# Side-chain replacements in a minibinder for ribonuclease VapC

The target is VapC, a bacterial ribonuclease of the toxin–antitoxin family.

Target sequence: MRFWDSSAIVPLLVEEESTPRLLELYREDPEVVVSWTTRVECASALARAERDGLGSAAELAAAFRRLDLVTDRWFEVEPTDEQRETARRLLRVHPLRAADALQLAAAVIASERRPTTLALVTLDERLALAAAREGFEVLDVGASVS

Its site combines a largely nonpolar helical surface with an exposed strand edge, bordered by charged residues. The binder is a 78-residue miniprotein.

Starting binder: MDREEFESIFDWVRALFSPPPLRERPPIRFVDRNGRRVLSDEEFNRLLDEAWERYDDRSSYMEILDIQLEVVEEALNQ

The binder's first and third helices lie against the helical surface, which includes target L12, L23, Y26, L69 and V70. Binder residues 27–33 run alongside target residues 72–78, pairing through backbone hydrogen bonds.

All structures and binding effects here are computed predictions and may be mistaken. Each variant is built from and compared with the reference, the best design so far. Replacements always refer to the binder.

## F17→Y/P20→V/L65→F

This combination is predicted to be tolerated, with no clear gain. Binder Y17 only grazes target L69, which the phenylalanine lay against, while V20 takes over proline's contact with target F75. The larger F65 meets target R66 instead of L23. Contacts are rearranged without evident benefit, and the starting design remains the reference.

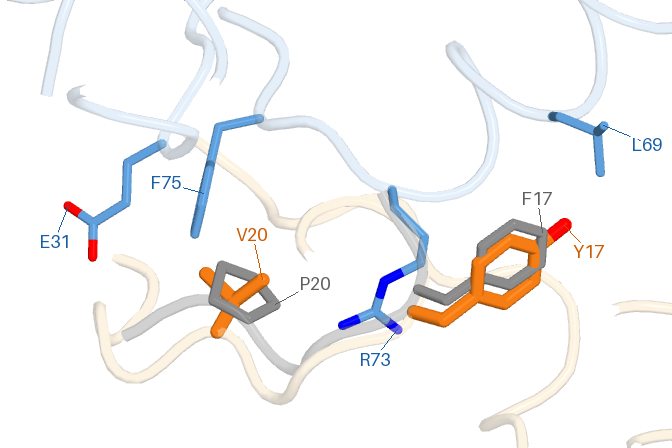
P20→V and F17→Y near target E31, L69, R73 and F75, with old side chains gray, new ones orange and target residues blue. Only one of the repeated predictions is pictured each time, with dashes for its possible hydrogen bonds; some don't hold up in repeat predictions, and the text doesn't count them.

## L16→E/P27→Y/N34→H

Predicted affinity falls, and the variant is dropped. In the reference, binder L16 rests against target L69 and V70, P27 meets target I109 and pairs its backbone with E78, and N34 hydrogen-bonds to target D72. The variant has no reliable modelled placement. Putting a carboxylate on a nonpolar patch is a plausible cause, although the three effects cannot be separated.

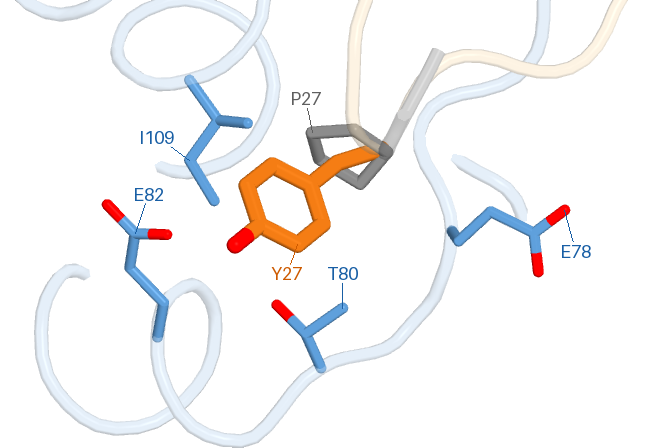
P27→Y with target E78, T80, E82 and I109.

## M62→W

The modelled interface is about as good as before. Tryptophan, in the third helix, keeps methionine's contacts with target L13, V14, E15 and R66, reaches T19 and hydrogen-bonds to E15. Meanwhile, binder Y61 loses its backbone bond to target E15, and the first helix loses contact with target L12 and P30. These changes may cancel, and M62 stays.

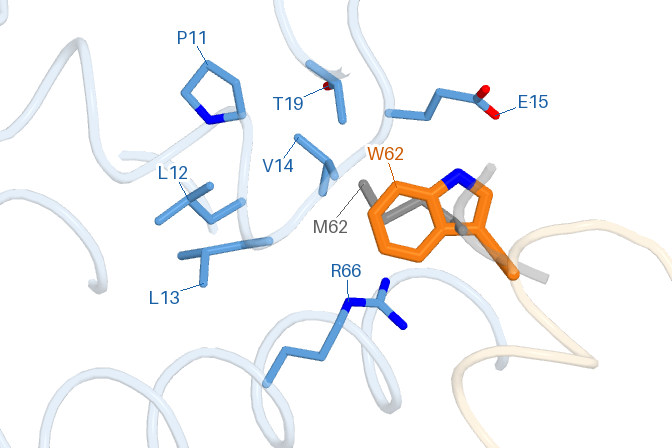
M62→W among target P11, L12, L13, V14, E15, T19 and R66.

## F30→L/L69→E

This pair is predicted to be damaging and is not kept. Binder F30 lies on the strand against target R73, W74 and F75, while binder L69 meets target R66 and L69. The variant cannot be positioned with confidence. Losing the aromatic face could be responsible, as could placing a charge beside the target's leucine.

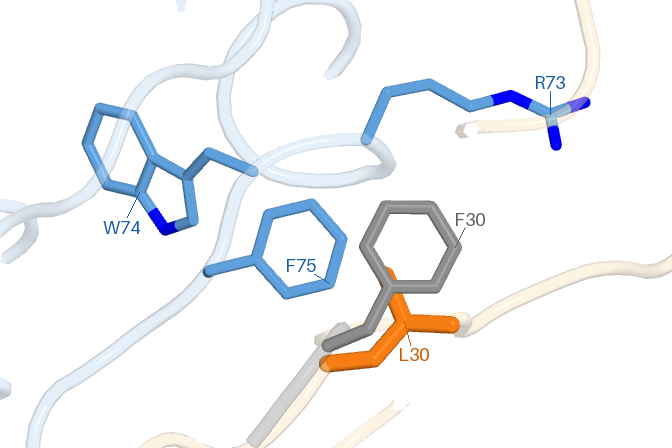
F30→L beside target R73, W74 and F75.

## S18→T/F30→Y

The modelled interface improves, and this variant becomes the reference. Y30 keeps an aromatic ring against target R73 and F75, though contact with W74 lapses. Position 18 loses its backbone hydrogen bond to target R73, but the backbone of binder F17 now makes one. Binder P19 also settles against R73, and binder P20 reaches target E31. The gain may come from a better-seated loop, but neither replacement can be credited alone.

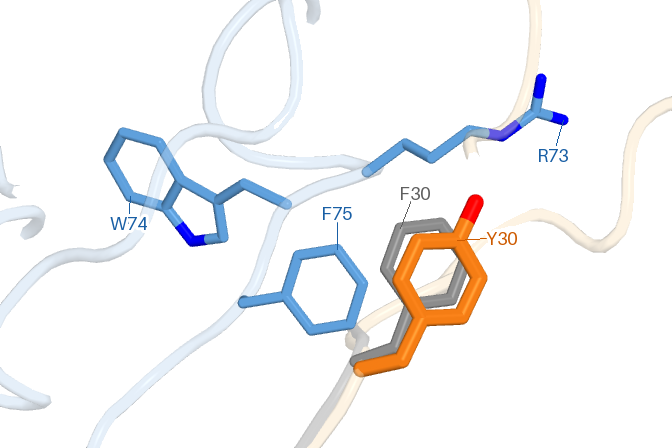
F30→Y beside target R73, W74 and F75.

## D11→L/F17→L

These first-helix replacements are expected to hurt, so the reference stands. Binder D11 contacts target R27, and F17 lies against target L69 while bonding through its backbone to R73. No dependable pose emerges for the variant. Leucine removes a negative charge near an arginine at one position and a broad ring at the other, and either might matter.

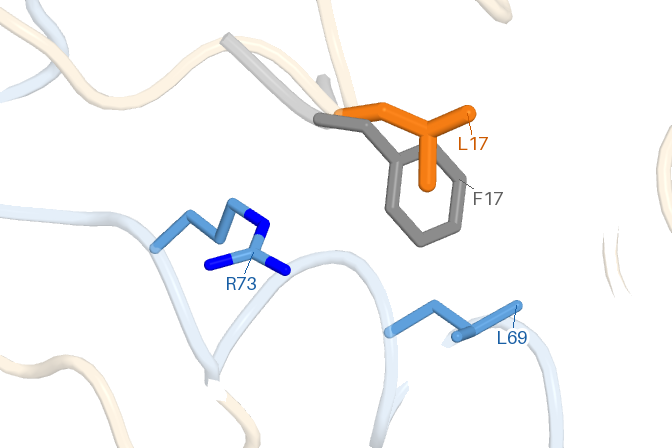
F17→L near target L69 and R73.

## F17→Y/L65→M/E73→D

Predicted affinity falls sharply, and the variant is discarded. In the reference, binder F17 and E73 both contact target L69, while L65 only brushes target L12 and R66. The variant's placement is uncertain, and the old contacts do not explain so large a loss. F17→Y was tolerated earlier, but with different partners and a different reference.

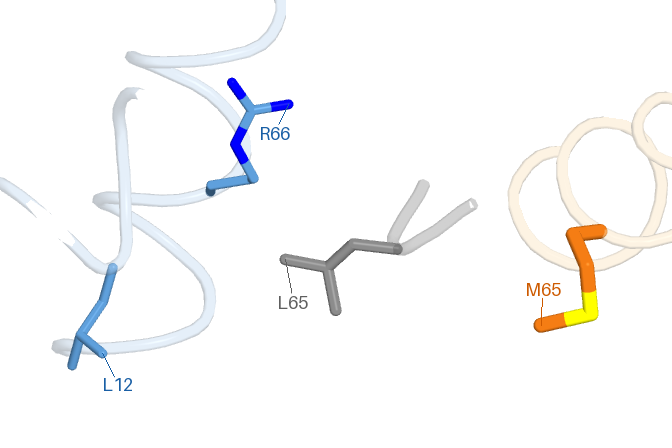
L65→M, overlaid on the reference pose, near target L12 and R66.

## R36→Q

This single replacement is predicted to be severely damaging. In the current reference, binder R36 forms a salt bridge with target D72 and a backbone hydrogen bond to R73, despite lying near that residue's positive charge. With neutral, shorter glutamine, no convincing complex forms in the model. The salt bridge probably outweighs the neighboring repulsion, and arginine is retained.

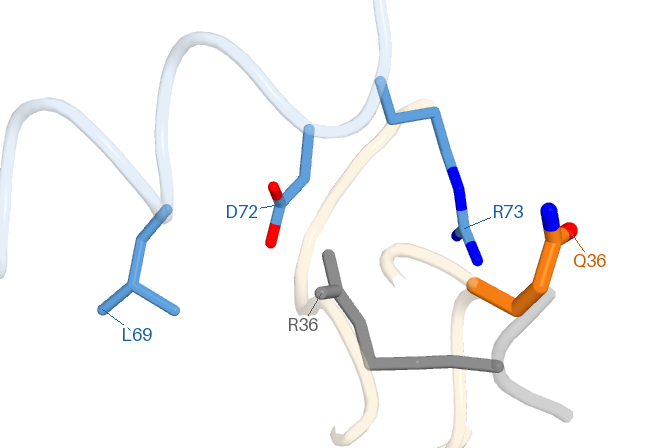
R36→Q, overlaid on the reference pose, with target L69, D72 and R73.

## R23→Y

Predicted affinity is essentially unchanged. Arginine and tyrosine at this loop position both make only glancing contact with target F75. An aromatic ring apparently gains little unless it sits squarely against its partner, and R23 stays.

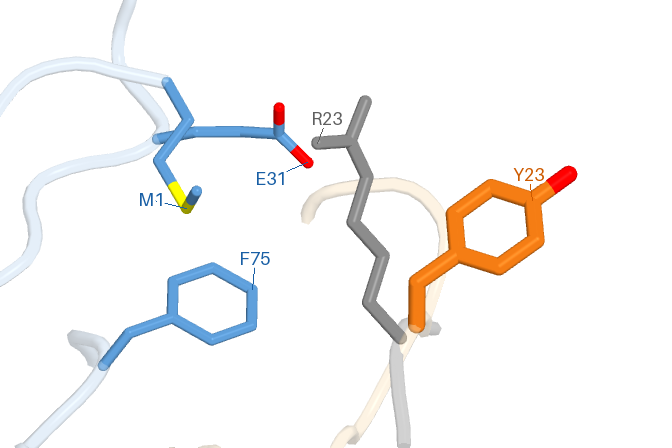
R23→Y near target M1, E31 and F75.

## W12→Y/F17→Q

The modelled interface deteriorates greatly, and the pair is rejected. Binder W12 spans target L12, L23, Y26 and V70, while F17 covers target L69. The variant shrinks one aromatic side chain and makes the other polar, and it has no trustworthy pose. This comparison alone cannot apportion the loss.

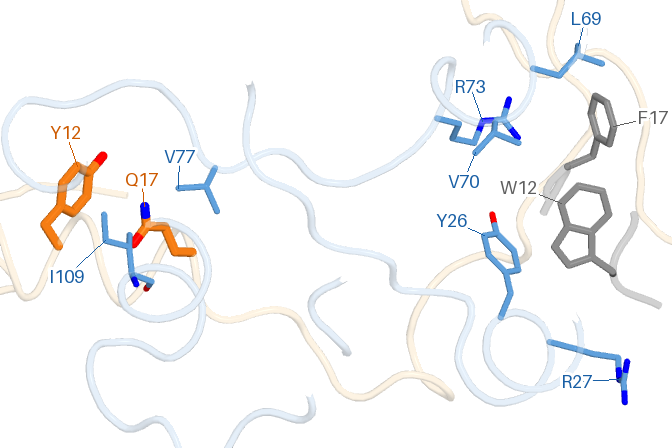
W12→Y and F17→Q, overlaid on the reference pose, with target Y26, R27, L69, V70, R73, V77 and I109.

## R29→D

Reversing this charge is expected to hurt badly. On the strand, binder R29 pairs its backbone with target E76 and forms salt bridges with E76 and E78. Aspartate could in principle preserve the backbone pairing, but it would put a negative charge beside both glutamates. That repulsion probably explains why the variant finds no secure position. R29 is kept.

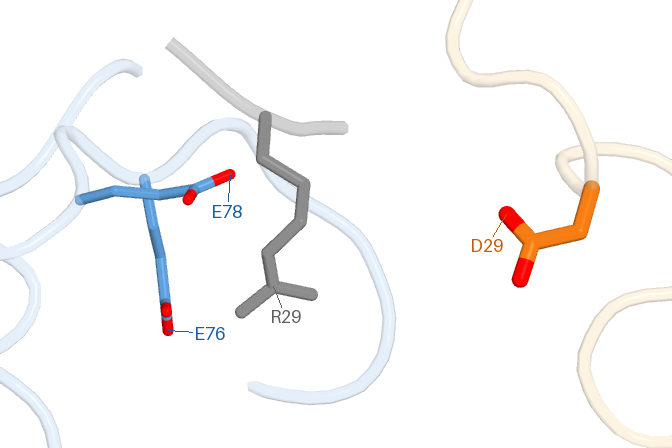
R29→D, overlaid on the reference pose, beside target E76 and E78.

## L16→H/R36→K

Predicted affinity falls steeply, leaving the reference in place. Histidine brings a polar ring to where binder L16 meets target L69 and V70. Lysine keeps the charge of R36 but lacks its forked guanidinium group for pairing with target D72. Either could explain the poorly defined complex, so it remains unknown whether lysine alone would suffice.

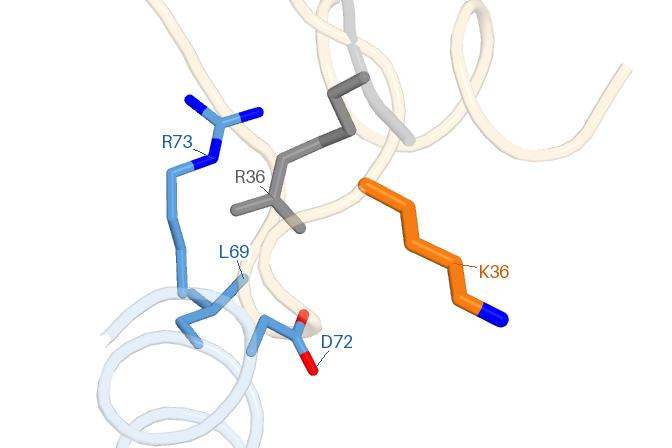
R36→K, overlaid on the reference pose, with target L69, D72 and R73.

## P19→A

The replacement is predicted to be damaging and is not adopted. Binder P19 rests against target R73, whereas alanine makes no lasting contact. R73 also loses its hydrogen bond to the backbone of binder F17 and its salt bridge with binder D32. Proline's rigid ring may both supply a contact surface and hold the loop in shape.

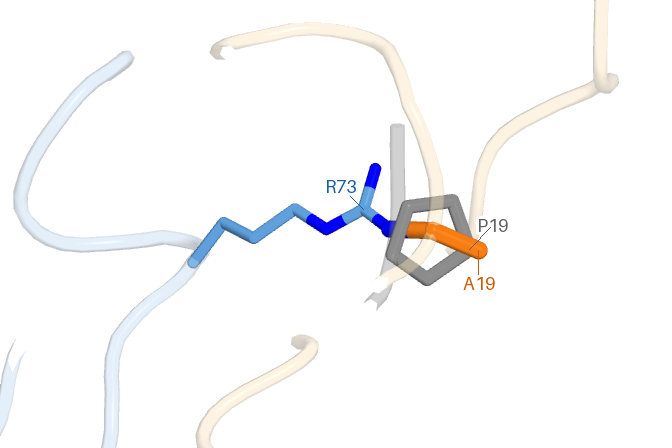
P19→A beside target R73.

## L16→P/P21→E/Y61→F

The modelled interface deteriorates severely, and none of these is carried forward. In the reference, binder L16 covers target L69 and V70, P21 skims target E31 and F75, and Y61 meets target E15, T19 and L23. The variant cannot be reliably placed. Proline could disrupt the first helix, and the new glutamate could repel target E31, so little can be concluded about F61.

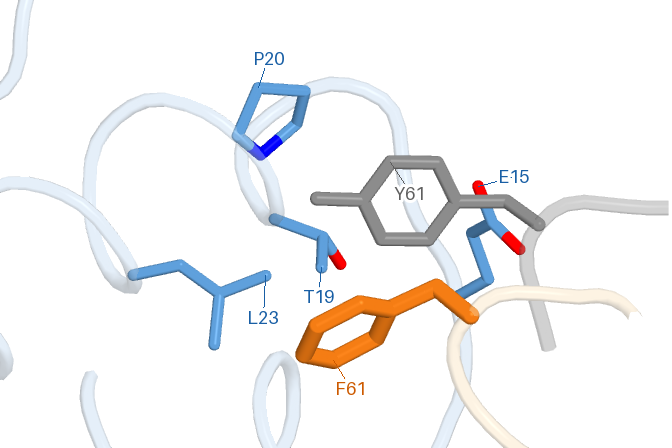
Y61→F among target E15, T19, P20 and L23.

## S8→R/Y61→I/E70→D

This combination is predicted to be strongly advantageous and becomes the reference. Binder D70 forms a salt bridge with target R65, where the longer glutamate had no persistent contact. I61 keeps contact with target E15 and exchanges T19 and L23 for P20, while binder M62 now reaches target L12. R8 loses the backbone hydrogen bond that serine made to target R27 and only grazes that residue. A better fit of the third helix is a reasonable explanation, though no replacement is isolated.

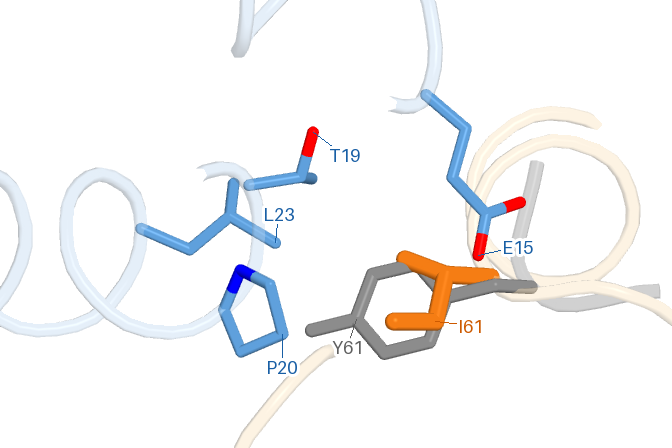
Y61→I among target E15, T19, P20 and L23.

## W12→Y

Predicted affinity rises, and the replacement is kept. Tyrosine retains contact with target L12, L23 and Y26 but gives up V70. Binder A15 gains target R27 and L16 gains target Y26 and R73, although binder D11 loses contact with R27, and F17 and D32 lose their polar bonds to R73. The smaller ring may let the first helix settle differently. The earlier loss with W12→Y/F17→Q therefore points toward glutamine, with the caveat that the reference has since changed.

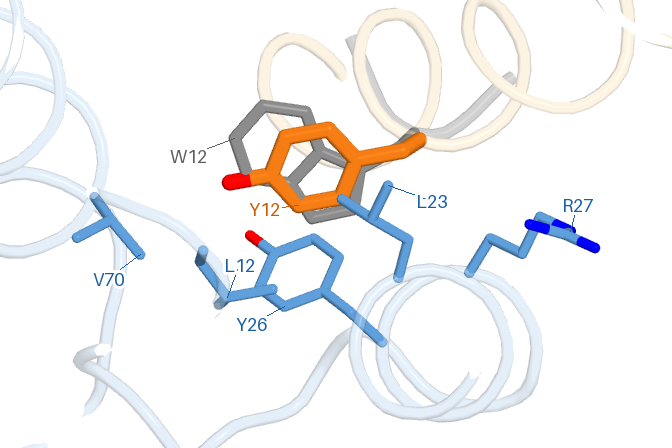
W12→Y among target L12, L23, Y26, R27 and V70.

## The resulting design

The best design carries S8→R/W12→Y/S18→T/F30→Y/Y61→I/E70→D. Its modelled interface is confidently placed and much better than that of the starting design.

Final binder: MDREEFERIFDYVRALFTPPPLRERPPIRYVDRNGRRVLSDEEFNRLLDEAWERYDDRSSIMEILDIQLDVVEEALNQ

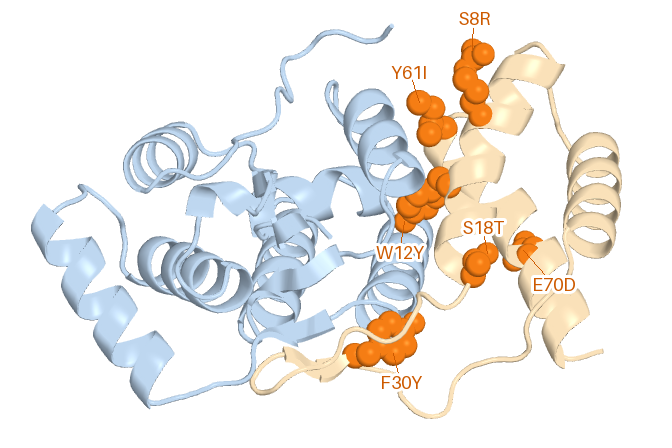
The final complex, with the target pale blue, the binder pale orange and side chains that differ from the start shown as orange spheres.

## What this target wants from a binder

On the helical surface, the predictions favor an aromatic residue at binder position 12, with tyrosine preferred in the final setting, and leucine at 16 against target L69 and V70. Phenylalanine at 17 and leucine at 69 are worth preserving, although both were changed only in combinations. The third helix does well with I61, M62 and acidic residues facing target R65 and R66.

Along the strand edge, the predictions favor intact backbone pairing and an aromatic ring at binder position 30 against target R73 and F75. The clearest single-position evidence supports binder R29 opposite target E76 and E78, R36 opposite target D72, and proline at 19.

Avoid reversing the charge at binder position 29, neutralizing 36 or trimming 19 to alanine. Polar residues or proline at 16 are also suspect, though they appeared only alongside other replacements. Larger aromatic rings at 23 or 62 bring no predicted benefit.